Substitutions in an antibody Fv against a DUF309 domain-containing protein

The target is a DUF309 domain-containing protein from Megalodesulfovibrio gigas.

Target sequence: MLLQAVAAFNARAYWDCHYLLEPLWLADRNPTRDFFKGLIQVAGGLYHVDRNNRAGAVSLLHKGPAYLRPFAPQCQGLDVAACRIQAAAVLEFVQAVPPALPLPALPDTLRPRL

Starting Fv, numbered sequentially along each chain: VH: EVQLVESGGGLIQPGGSLRLSCVVSGFTLRNYIMSWIRQAPGKGLEWVSVIYTLGYTYYADSVKGRFTISRDSSQNTLYLQMNSLRAEDTAVYYCARYSSSDFAWGQGTLVTVSS VL: DIQMTQSPSPLSASVGDRVTITCQASQDVDGFLNWYQQKPGKAPKLLIHDTNQLQAGVPSRFSGSGSGTDFTFTISSLQPEDIATYYCQQSFTARATFGGGTKVEIK

The predicted pose of the binder on its target:
């Protein structure tokens, strides 16, 4: 389940990544519940970037890394520290675009990988 | 063009069984989260069951243990097997496909559970 | 499951009135909140997805807002063709649960 979600994320299938992570998030009753929530929100934020939803992108790219913070540097085989840094870079990119303009395509060099 | 067509509804006695079918076209069934939603006459919409792309299934408490969602990707068909039917299961049953920014619906098939 | 509480139910209003329907989720749905219109004998029609995004062809008198657990659907000036039952739905989870519905009627 987590590996398929990672594959979807790395394939830029962020909507699919969200729903692949959902069963893990809903089933977890431990603090690691927030690890899955953070991943869902990073994916959701990138989804909103690609759909020109600036407000959704800013919100989730802010919240997601915050949920991931306790799980840095690594959790369940994933480089959480890198994920947080990459998400912050995307947030900076989005915030640098004047609000009146549509979001340009996210450069490939900014695309996070898990 | 995305299309979902439900069938298999009808009149059945309490305790009976019925299988609903939803034939889809315009997309690959296995790549989407699929759901059954029902509406009793004069009542609201009730989520019944979901099948995730990886085949995990979940059910509303009211049908758990009696209904089974399944799919046959070779026939592009979603199924709902309904066993131990009760009067309160009387409803129009819709199949639905989740996609980004959309929730596509069929036209529904009526199931009536009555003596 | 995420429970959705919708109010009012039912609602009576006059043509031209501003109509407001509210929906409360039992937990944060990260803006994945949809609004449907259903006319008798028809399947539900999606009007608004993701809180405030109007579907193509939906008149601009329809709008949505909200965040967290609290969401609002508004018809700025009720028209006779808007007589229908309206439902909210969370889609944050694939167990996409619905509010109880609001039947909008003309006085």
């Amino acid at each position: 389940m987590l590996l398929q979600a990672v594959a979807a994320f790395n394939a830029r299938a962020y909507w699919d990544c969200h729903y692949l992570l959902e069963p893990l998030w809903l089933a977890d009753r431990n603090p690691t519940r927030d690890f899955f929530k953070g991943l869902i929100q990073v994916a959701g934020g990138l989804y909103h970037v690609d759909r020109n939803n600036r407000a959704g992108a800013v919100s989730l790219l802010h919240k997601g890394p915050a949920y991931l913070r306790p799980f840095a540097p690594q959790c369940q085989g994933l480089d959480v520290a890198a994920c947080r840094i990459q998400a912050a870079a995307v947030l900076e990119f989005v915030q640098a675009v004047p609000p009146a303009l549509p979001l340009p395509a996210l450069p490939d060099t900014l695309r996070p990988r898990l | 063009e995305v299309q979902l067509v439900e069938s298999g509804g009808g009149l059945i006695q309490p305790g009976g069984s019925l299988r609903l079918s939803c034939v889809v076209s315009g997309f690959t069934l296995r790549n989407y989260i699929m759901s059954w939603i029902r509406q009793a006459p004069g009542k609201g919409l009730e989520w019944v069951s979901v099948i995730y792309t990886l085949g995990y299934t979940y059910y509303a408490d009211s049908v758990k243990g009696r209904f089974t969602i399944s799919r046959d990707s070779s026939q592009n068909t979603l199924y709902l097997q309904m066993n131990s039917l009760r009067a309160e299961d009387t409803a129009v049953y819709y199949c639905a496909r989740y996609s980004s920014s959309d929730f596509a619906w069929g036209q529904g098939t009526l199931v009536t559970v009555s003596s | 499951d995420i429970q959705m509480t919708q109010s009012p139910s039912p609602l009576s209003a006059s043509v031209g009135d501003r109509v407001t329907i509210t929906c409360q989720a039992s937990q944060d749905v990260d803006g994945f909140l949809n609004w449907y219109q259903q006319k008798p004998g028809k399947a539900p029609k999606l009007l608004i997805h993701d809180t405030n995004q109007l579907q193509a062809g939906v008149p601009s008198r329809f709008s949505g807002s909200g965040s967290g657990t609290d969401f609002t659907f508004t018809i700025s000036s009720l028209q006779p063709e808007d007589i229908a039952t309206y439902y909210c739905q969370q889609s944050f989870t694939a167990r996409a649960t619905f509010g109880g519905g609001t039947k909008v009627e003309i006085k």

Every complex described here is a computed model, and every binding outcome is a prediction rather than a measurement.

Candidate 1. With VH Y98D, the binder is predicted to bind the target far less tightly than the starting design. VH Tyr98, in CDR-H3, packs against target Trp15, whereas the aspartate variant cannot be placed on the target with confidence. A short, charged side chain is probably a poor replacement for a broad ring lying against an indole.

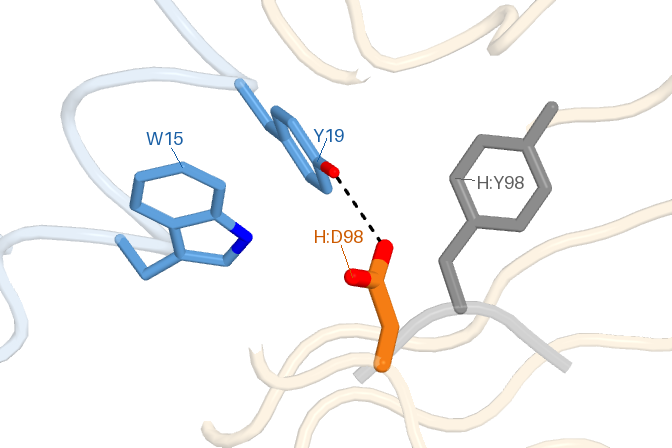
VH Y98D beside target Trp15 and Tyr19, with the old side chain in gray, the new one in orange and target residues in blue. Only one of the repeated predictions is pictured each time, with dashes for its possible hydrogen bonds; the description keeps to bonds found in a majority of the models.

Candidate 2. With VH Y98I in place, the binder is predicted to underperform the running best, still the starting design, by a wide margin. Again no reliable pose emerges. Isoleucine is hydrophobic, but it is branched and lacks tyrosine's flat face. Taken with the aspartate result, this suggests that target Trp15 needs the reach or shape of an aromatic partner.

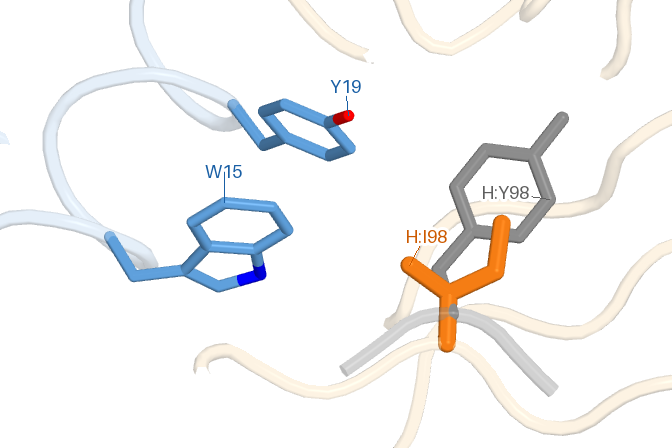
VH Y98I with target Trp15 and Tyr19.

Candidate 3. In the presence of VL A94S, modeled binding appears diminished. VL Ala94, in CDR-L3, rests on target Tyr19 and hydrogen-bonds through its backbone to target Glu22. Serine keeps both interactions and adds a side-chain hydrogen bond to Glu22, while VL Phe32 and Phe92 pick up packing on target Trp15 and Ile40, respectively. These gains do not explain the loss, though a hydroxyl may be costly to bury where a methyl group fits. Alanine stays.

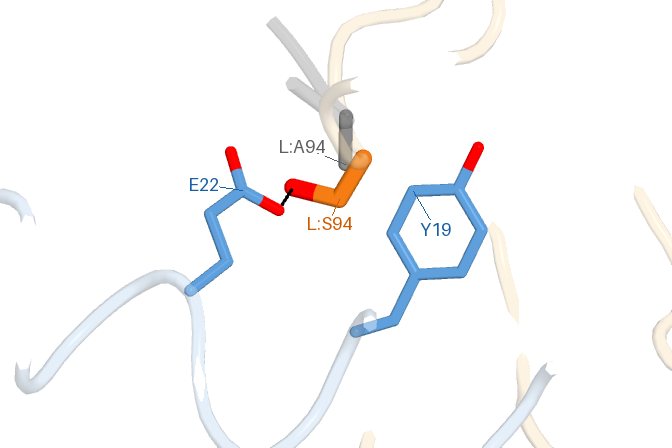
VL A94S with target Tyr19 and Glu22.

Candidate 4. Versus the running best, the VL D30E variant is predicted to be the stronger binder. VL Asp30, in CDR-L1, hydrogen-bonds to target Gln41 and packs on target Leu60. Glutamate retains these contacts and adds a salt bridge to target Lys37 and a backbone hydrogen bond to target His48. The extra methylene plausibly brings the same negative charge within reach of the lysine. In CDR-L2, VL Asn52 also gains a hydrogen bond to the backbone of target Asn52, and VL Gln53 settles against target Arg51. The substitution is carried forward.

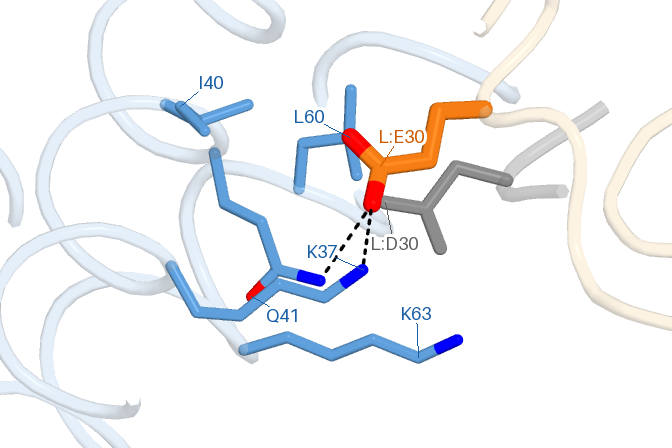
VL D30E among target Lys37, Ile40, Gln41, Leu60 and Lys63.

Candidate 5. What is modeled here is VH L54R together with VL S91A, and the pair appears to impair binding. VH Leu54, in CDR-H2, covers target Met1, Gln4 and Leu20, and arginine trades this packing for a hydrogen bond to Gln4. In CDR-L3, VL Ala91 keeps the backbone hydrogen bond that serine makes to target Tyr19. VH Tyr58 gains packing on target Leu26. Putting a charge on a largely nonpolar patch is a plausible cause of the decline, but neither substitution is tested alone. Both are dropped.

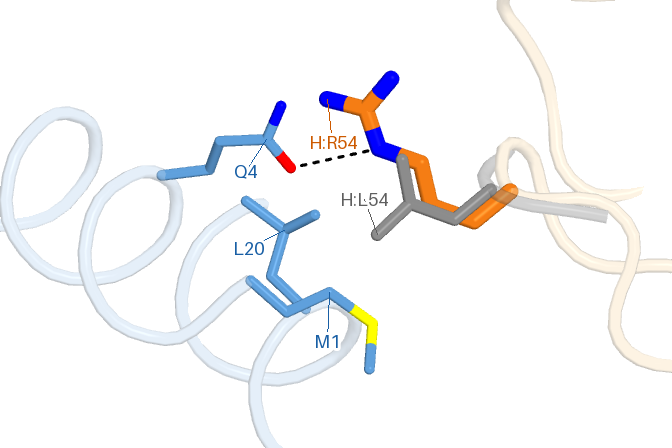
VH L54R with target Met1, Gln4 and Leu20.

Candidate 6. With VH Y58F, the binder is expected to bind the target less tightly. VH Tyr58, in CDR-H2, only grazes target Pro23 and Leu26, and phenylalanine keeps just the faint contact with Leu26. The lost hydroxyl has no modeled hydrogen bond to the target, so the contacts say little about why it matters. Tyrosine is retained.

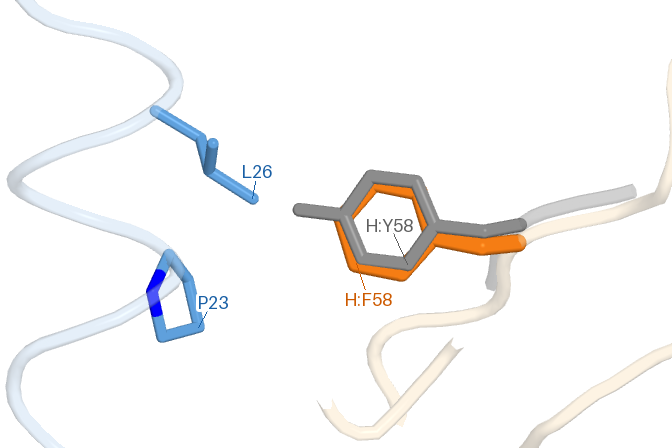
VH Y58F near target Pro23 and Leu26.

Candidate 7. With VL F32G in place, the binder is predicted to fall far short of the running best. VL Phe32, in CDR-L1, packs on target Tyr47 in the running best and on target His18 in the starting design. The glycine variant has no dependable pose. Removing the ring probably leaves a gap among these aromatic side chains and may also loosen the loop that carries VL Glu30.

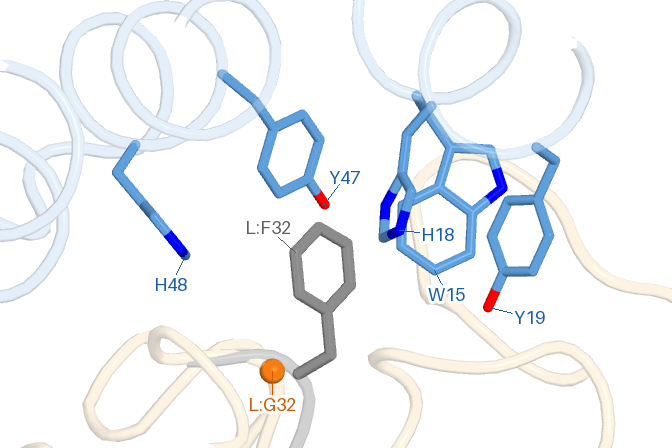
VL F32G among target Trp15, His18, Tyr19, Tyr47 and His48.

Candidate 8. In the presence of VL Q53N, predicted binding appears enhanced. VL Gln53, in CDR-L2, packs on target Arg51 and hydrogen-bonds to its backbone. Asparagine, shorter by a methylene, loses that bond and only brushes the arginine. The contacts do not account for the improvement, although a shorter amide may simply be easier to accommodate here. This candidate becomes the running best, carrying VL D30E and Q53N.

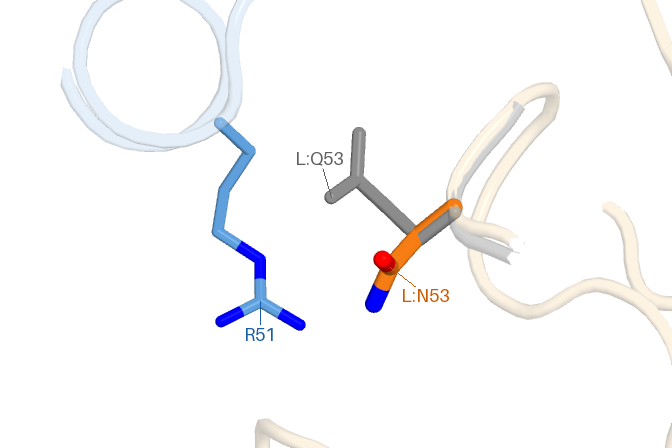
VL Q53N beside target Arg51.

Candidate 9. Versus the running best, the VL A94I variant is predicted to be much the weaker binder. Alanine's packing on target Tyr19 and backbone hydrogen bond to target Glu22 give way to a complex too uncertain to interpret. Since both serine and isoleucine fare worse than alanine, the likely reading is that this position has little room for anything beyond a methyl group.

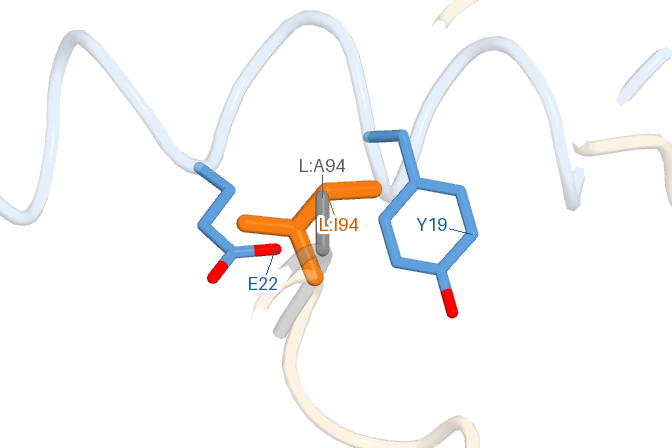
VL A94I with target Tyr19 and Glu22.

Candidate 10. The substitution modeled in this case is VL H49Y, and it appears to impair binding severely. VL His49, a framework residue just before CDR-L2, makes glancing contact with target Tyr47 and Arg51, and tyrosine keeps only the latter. Elsewhere, VH Ser100 gains a hydrogen bond to target Arg51, VL Phe32 packs on target His48, and the backbone of VL Asp50 bonds to target Asn53. The larger ring may be shifting its neighbors, but the contacts leave so large a loss unexplained. Tyrosine is not adopted.

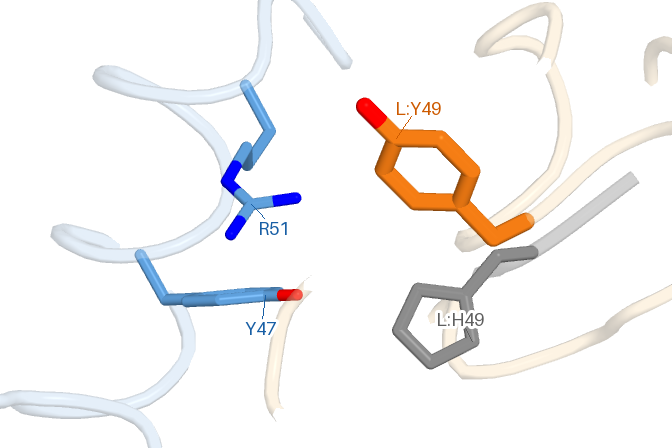
VL H49Y near target Tyr47 and Arg51.

Candidate 11. With VL G31S, the binder is predicted to bind the target much less tightly. VL Gly31 lies between Glu30 and Phe32 in CDR-L1 and just meets target His48. With serine, the model does not settle on a trustworthy pose. There may be no space for a side chain, or the loop may need a backbone conformation that glycine adopts most easily.

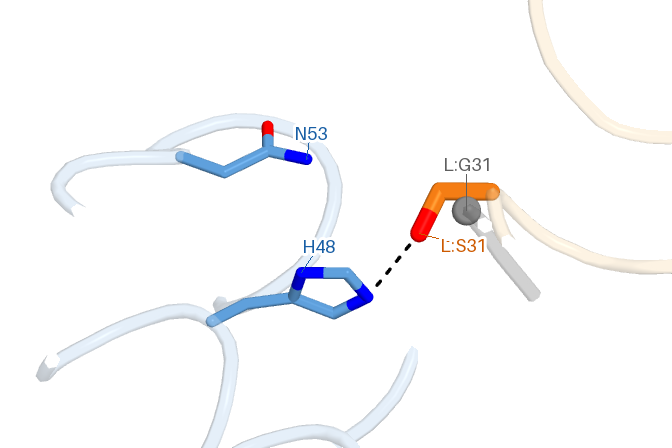
VL G31S near target His48 and Asn53.

Candidate 12. With VL S91Q in place, the binder is predicted to underperform the running best substantially. Glutamine preserves serine's backbone hydrogen bond to target Tyr19, as alanine does in candidate 5, so the contacts offer no direct explanation. One possibility is that the longer side chain crowds the base of CDR-L3. Serine stays.

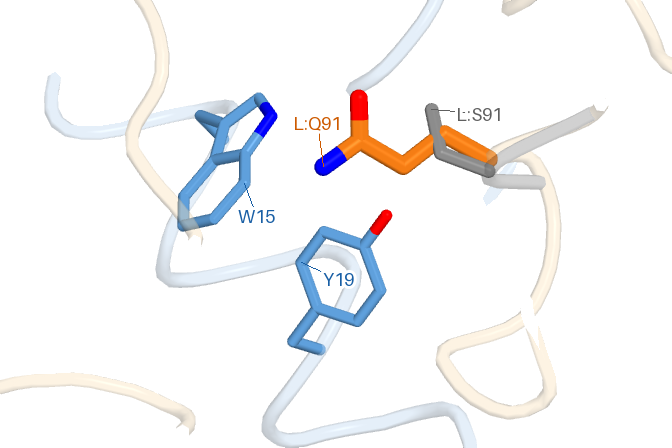
VL S91Q with target Trp15 and Tyr19.

Candidate 13. In the presence of VH S99M, modeled binding appears greatly diminished. VH Ser99 makes only slight contact with target Trp15, and the methionine variant yields no credible binding geometry. Its CDR-H3 neighbors, VH Tyr98 and Ser100, both pack on that tryptophan, so a long side chain between them could disturb their fit.

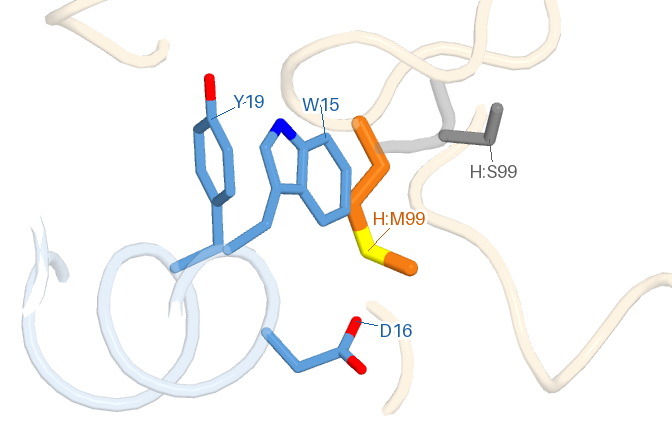
VH S99M laid onto the earlier design's pose, with target Trp15, Asp16 and Tyr19.

Candidate 14. Versus the running best, the variant combining VL H49I and VL T93L is predicted to be the stronger binder. VL Ile49 stays at the margin, lightly touching target Arg51 and no longer Tyr47. In CDR-L3, VL Thr93 packs on target Glu22, and leucine keeps this contact while extending to target Leu26. The new leucine-to-leucine packing is an appealing explanation, but the credit cannot be divided between substitutions made together. Both are carried forward.

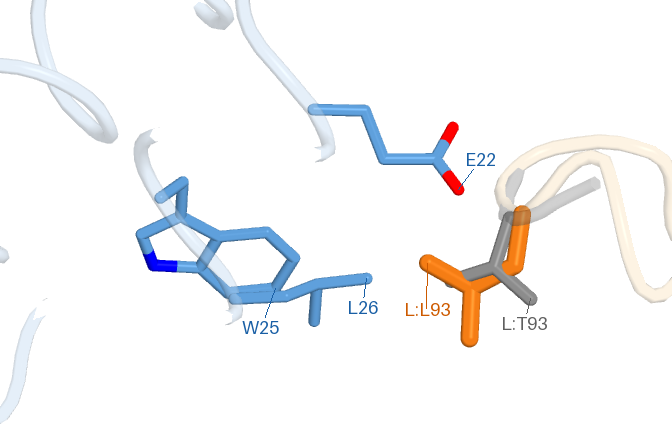
VL T93L with target Glu22, Trp25 and Leu26.

Candidate 15. What is modeled here is VH Y56W, and it appears to leave binding about the same. VH Tyr56, in CDR-H2, packs on target Met1 and Pro23, and so does tryptophan. Either ring seems able to cover this nonpolar surface, with the larger one finding no new partner. The running best keeps tyrosine.

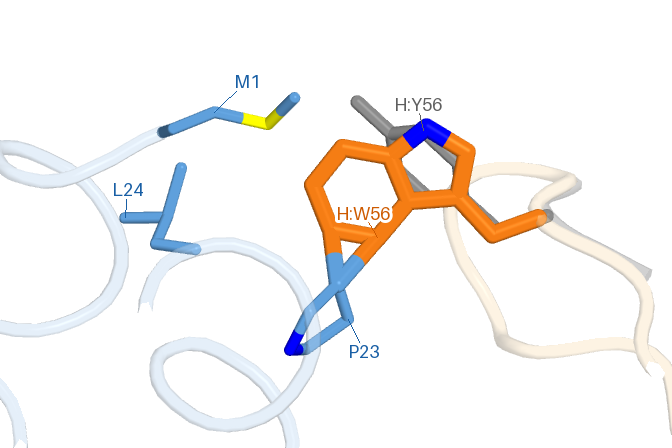
VH Y56W with target Met1, Pro23 and Leu24.

Candidate 16. With VH Y52W and VH S99T, the binder is expected to bind the target less tightly. VH Tyr52, in CDR-H2, hydrogen-bonds to target Glu22 and packs on Glu22 and Pro23. Tryptophan keeps the packing, but its hydrogen bond goes to the backbone of target Tyr19 instead. VH Thr99, like serine, only skims target Trp15. Losing the bond to the carboxylate may be the cost, as may added bulk in CDR-H3, and this candidate cannot separate the two. Neither substitution is kept.

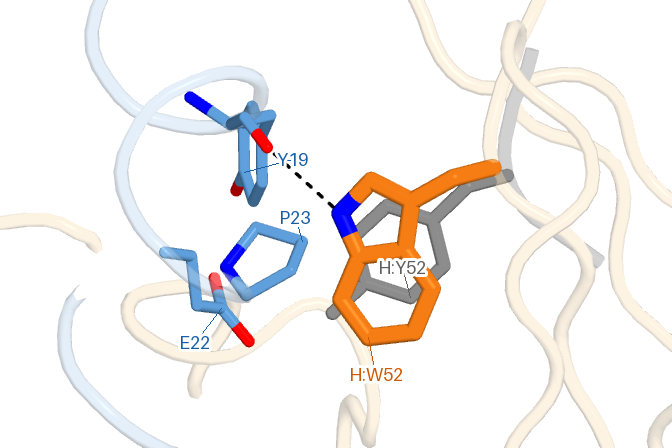
VH Y52W with target Tyr19, Glu22 and Pro23.

The best design overall is candidate 14, which carries VL D30E, H49I, Q53N and T93L on an unchanged VH. It is predicted to bind far better than the starting design, and its interface is modeled with confidence.

Final Fv: VH: EVQLVESGGGLIQPGGSLRLSCVVSGFTLRNYIMSWIRQAPGKGLEWVSVIYTLGYTYYADSVKGRFTISRDSSQNTLYLQMNSLRAEDTAVYYCARYSSSDFAWGQGTLVTVSS VL: DIQMTQSPSPLSASVGDRVTITCQASQDVEGFLNWYQQKPGKAPKLLIIDTNNLQAGVPSRFSGSGSGTDFTFTISSLQPEDIATYYCQQSFLARATFGGGTKVEIK

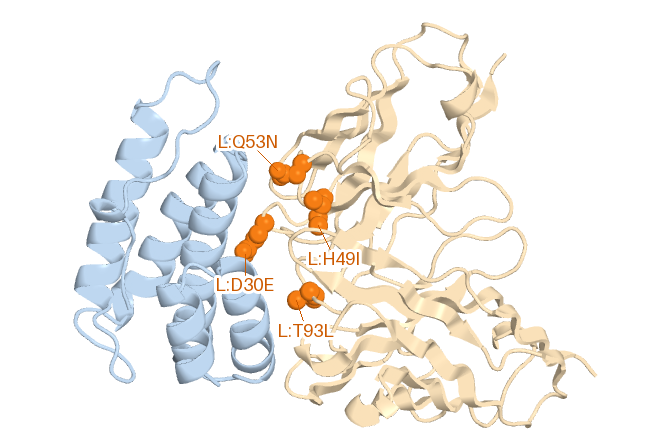
The whole final complex, with the target in pale blue, the binder in pale orange and the side chains that differ from the start as orange spheres.

The predictions favor a binder that lays aromatic rings against the target's helical face. VH Tyr98 meets target Trp15, and VL Phe32 meets target His18 and Tyr47; the nonaromatic replacements tried at these positions all carry large predicted losses. In the final model, VL Phe92 also packs on target His18 and Trp25, and VH Ile33 on target Tyr19, though neither is varied. VH Tyr52 and the backbone of VL Ala94 supply hydrogen bonds to target Glu22.

Around this core, the models favor matching charge and nonpolar surface. Glutamate at VL 30 has the length to reach target Lys37, and the final model also pairs VL Asp28 with target Lys63. Tyrosine or tryptophan at VH 56 covers target Met1 and Pro23, while tyrosine is preferred to phenylalanine at VH 58 and asparagine to glutamine at VL 53. Leucine at VH 54 and VL 93 and isoleucine at VL 49 are favored too, on the weaker evidence of paired substitutions.

The predictions argue against adding bulk at the small residues VL Gly31, Ser91 and Ala94 and VH Ser99, and against tyrosine at VL 49. They also caution against judging a substitution by its hydrogen bonds alone, since gaining one can accompany weaker predicted binding and losing one can accompany stronger.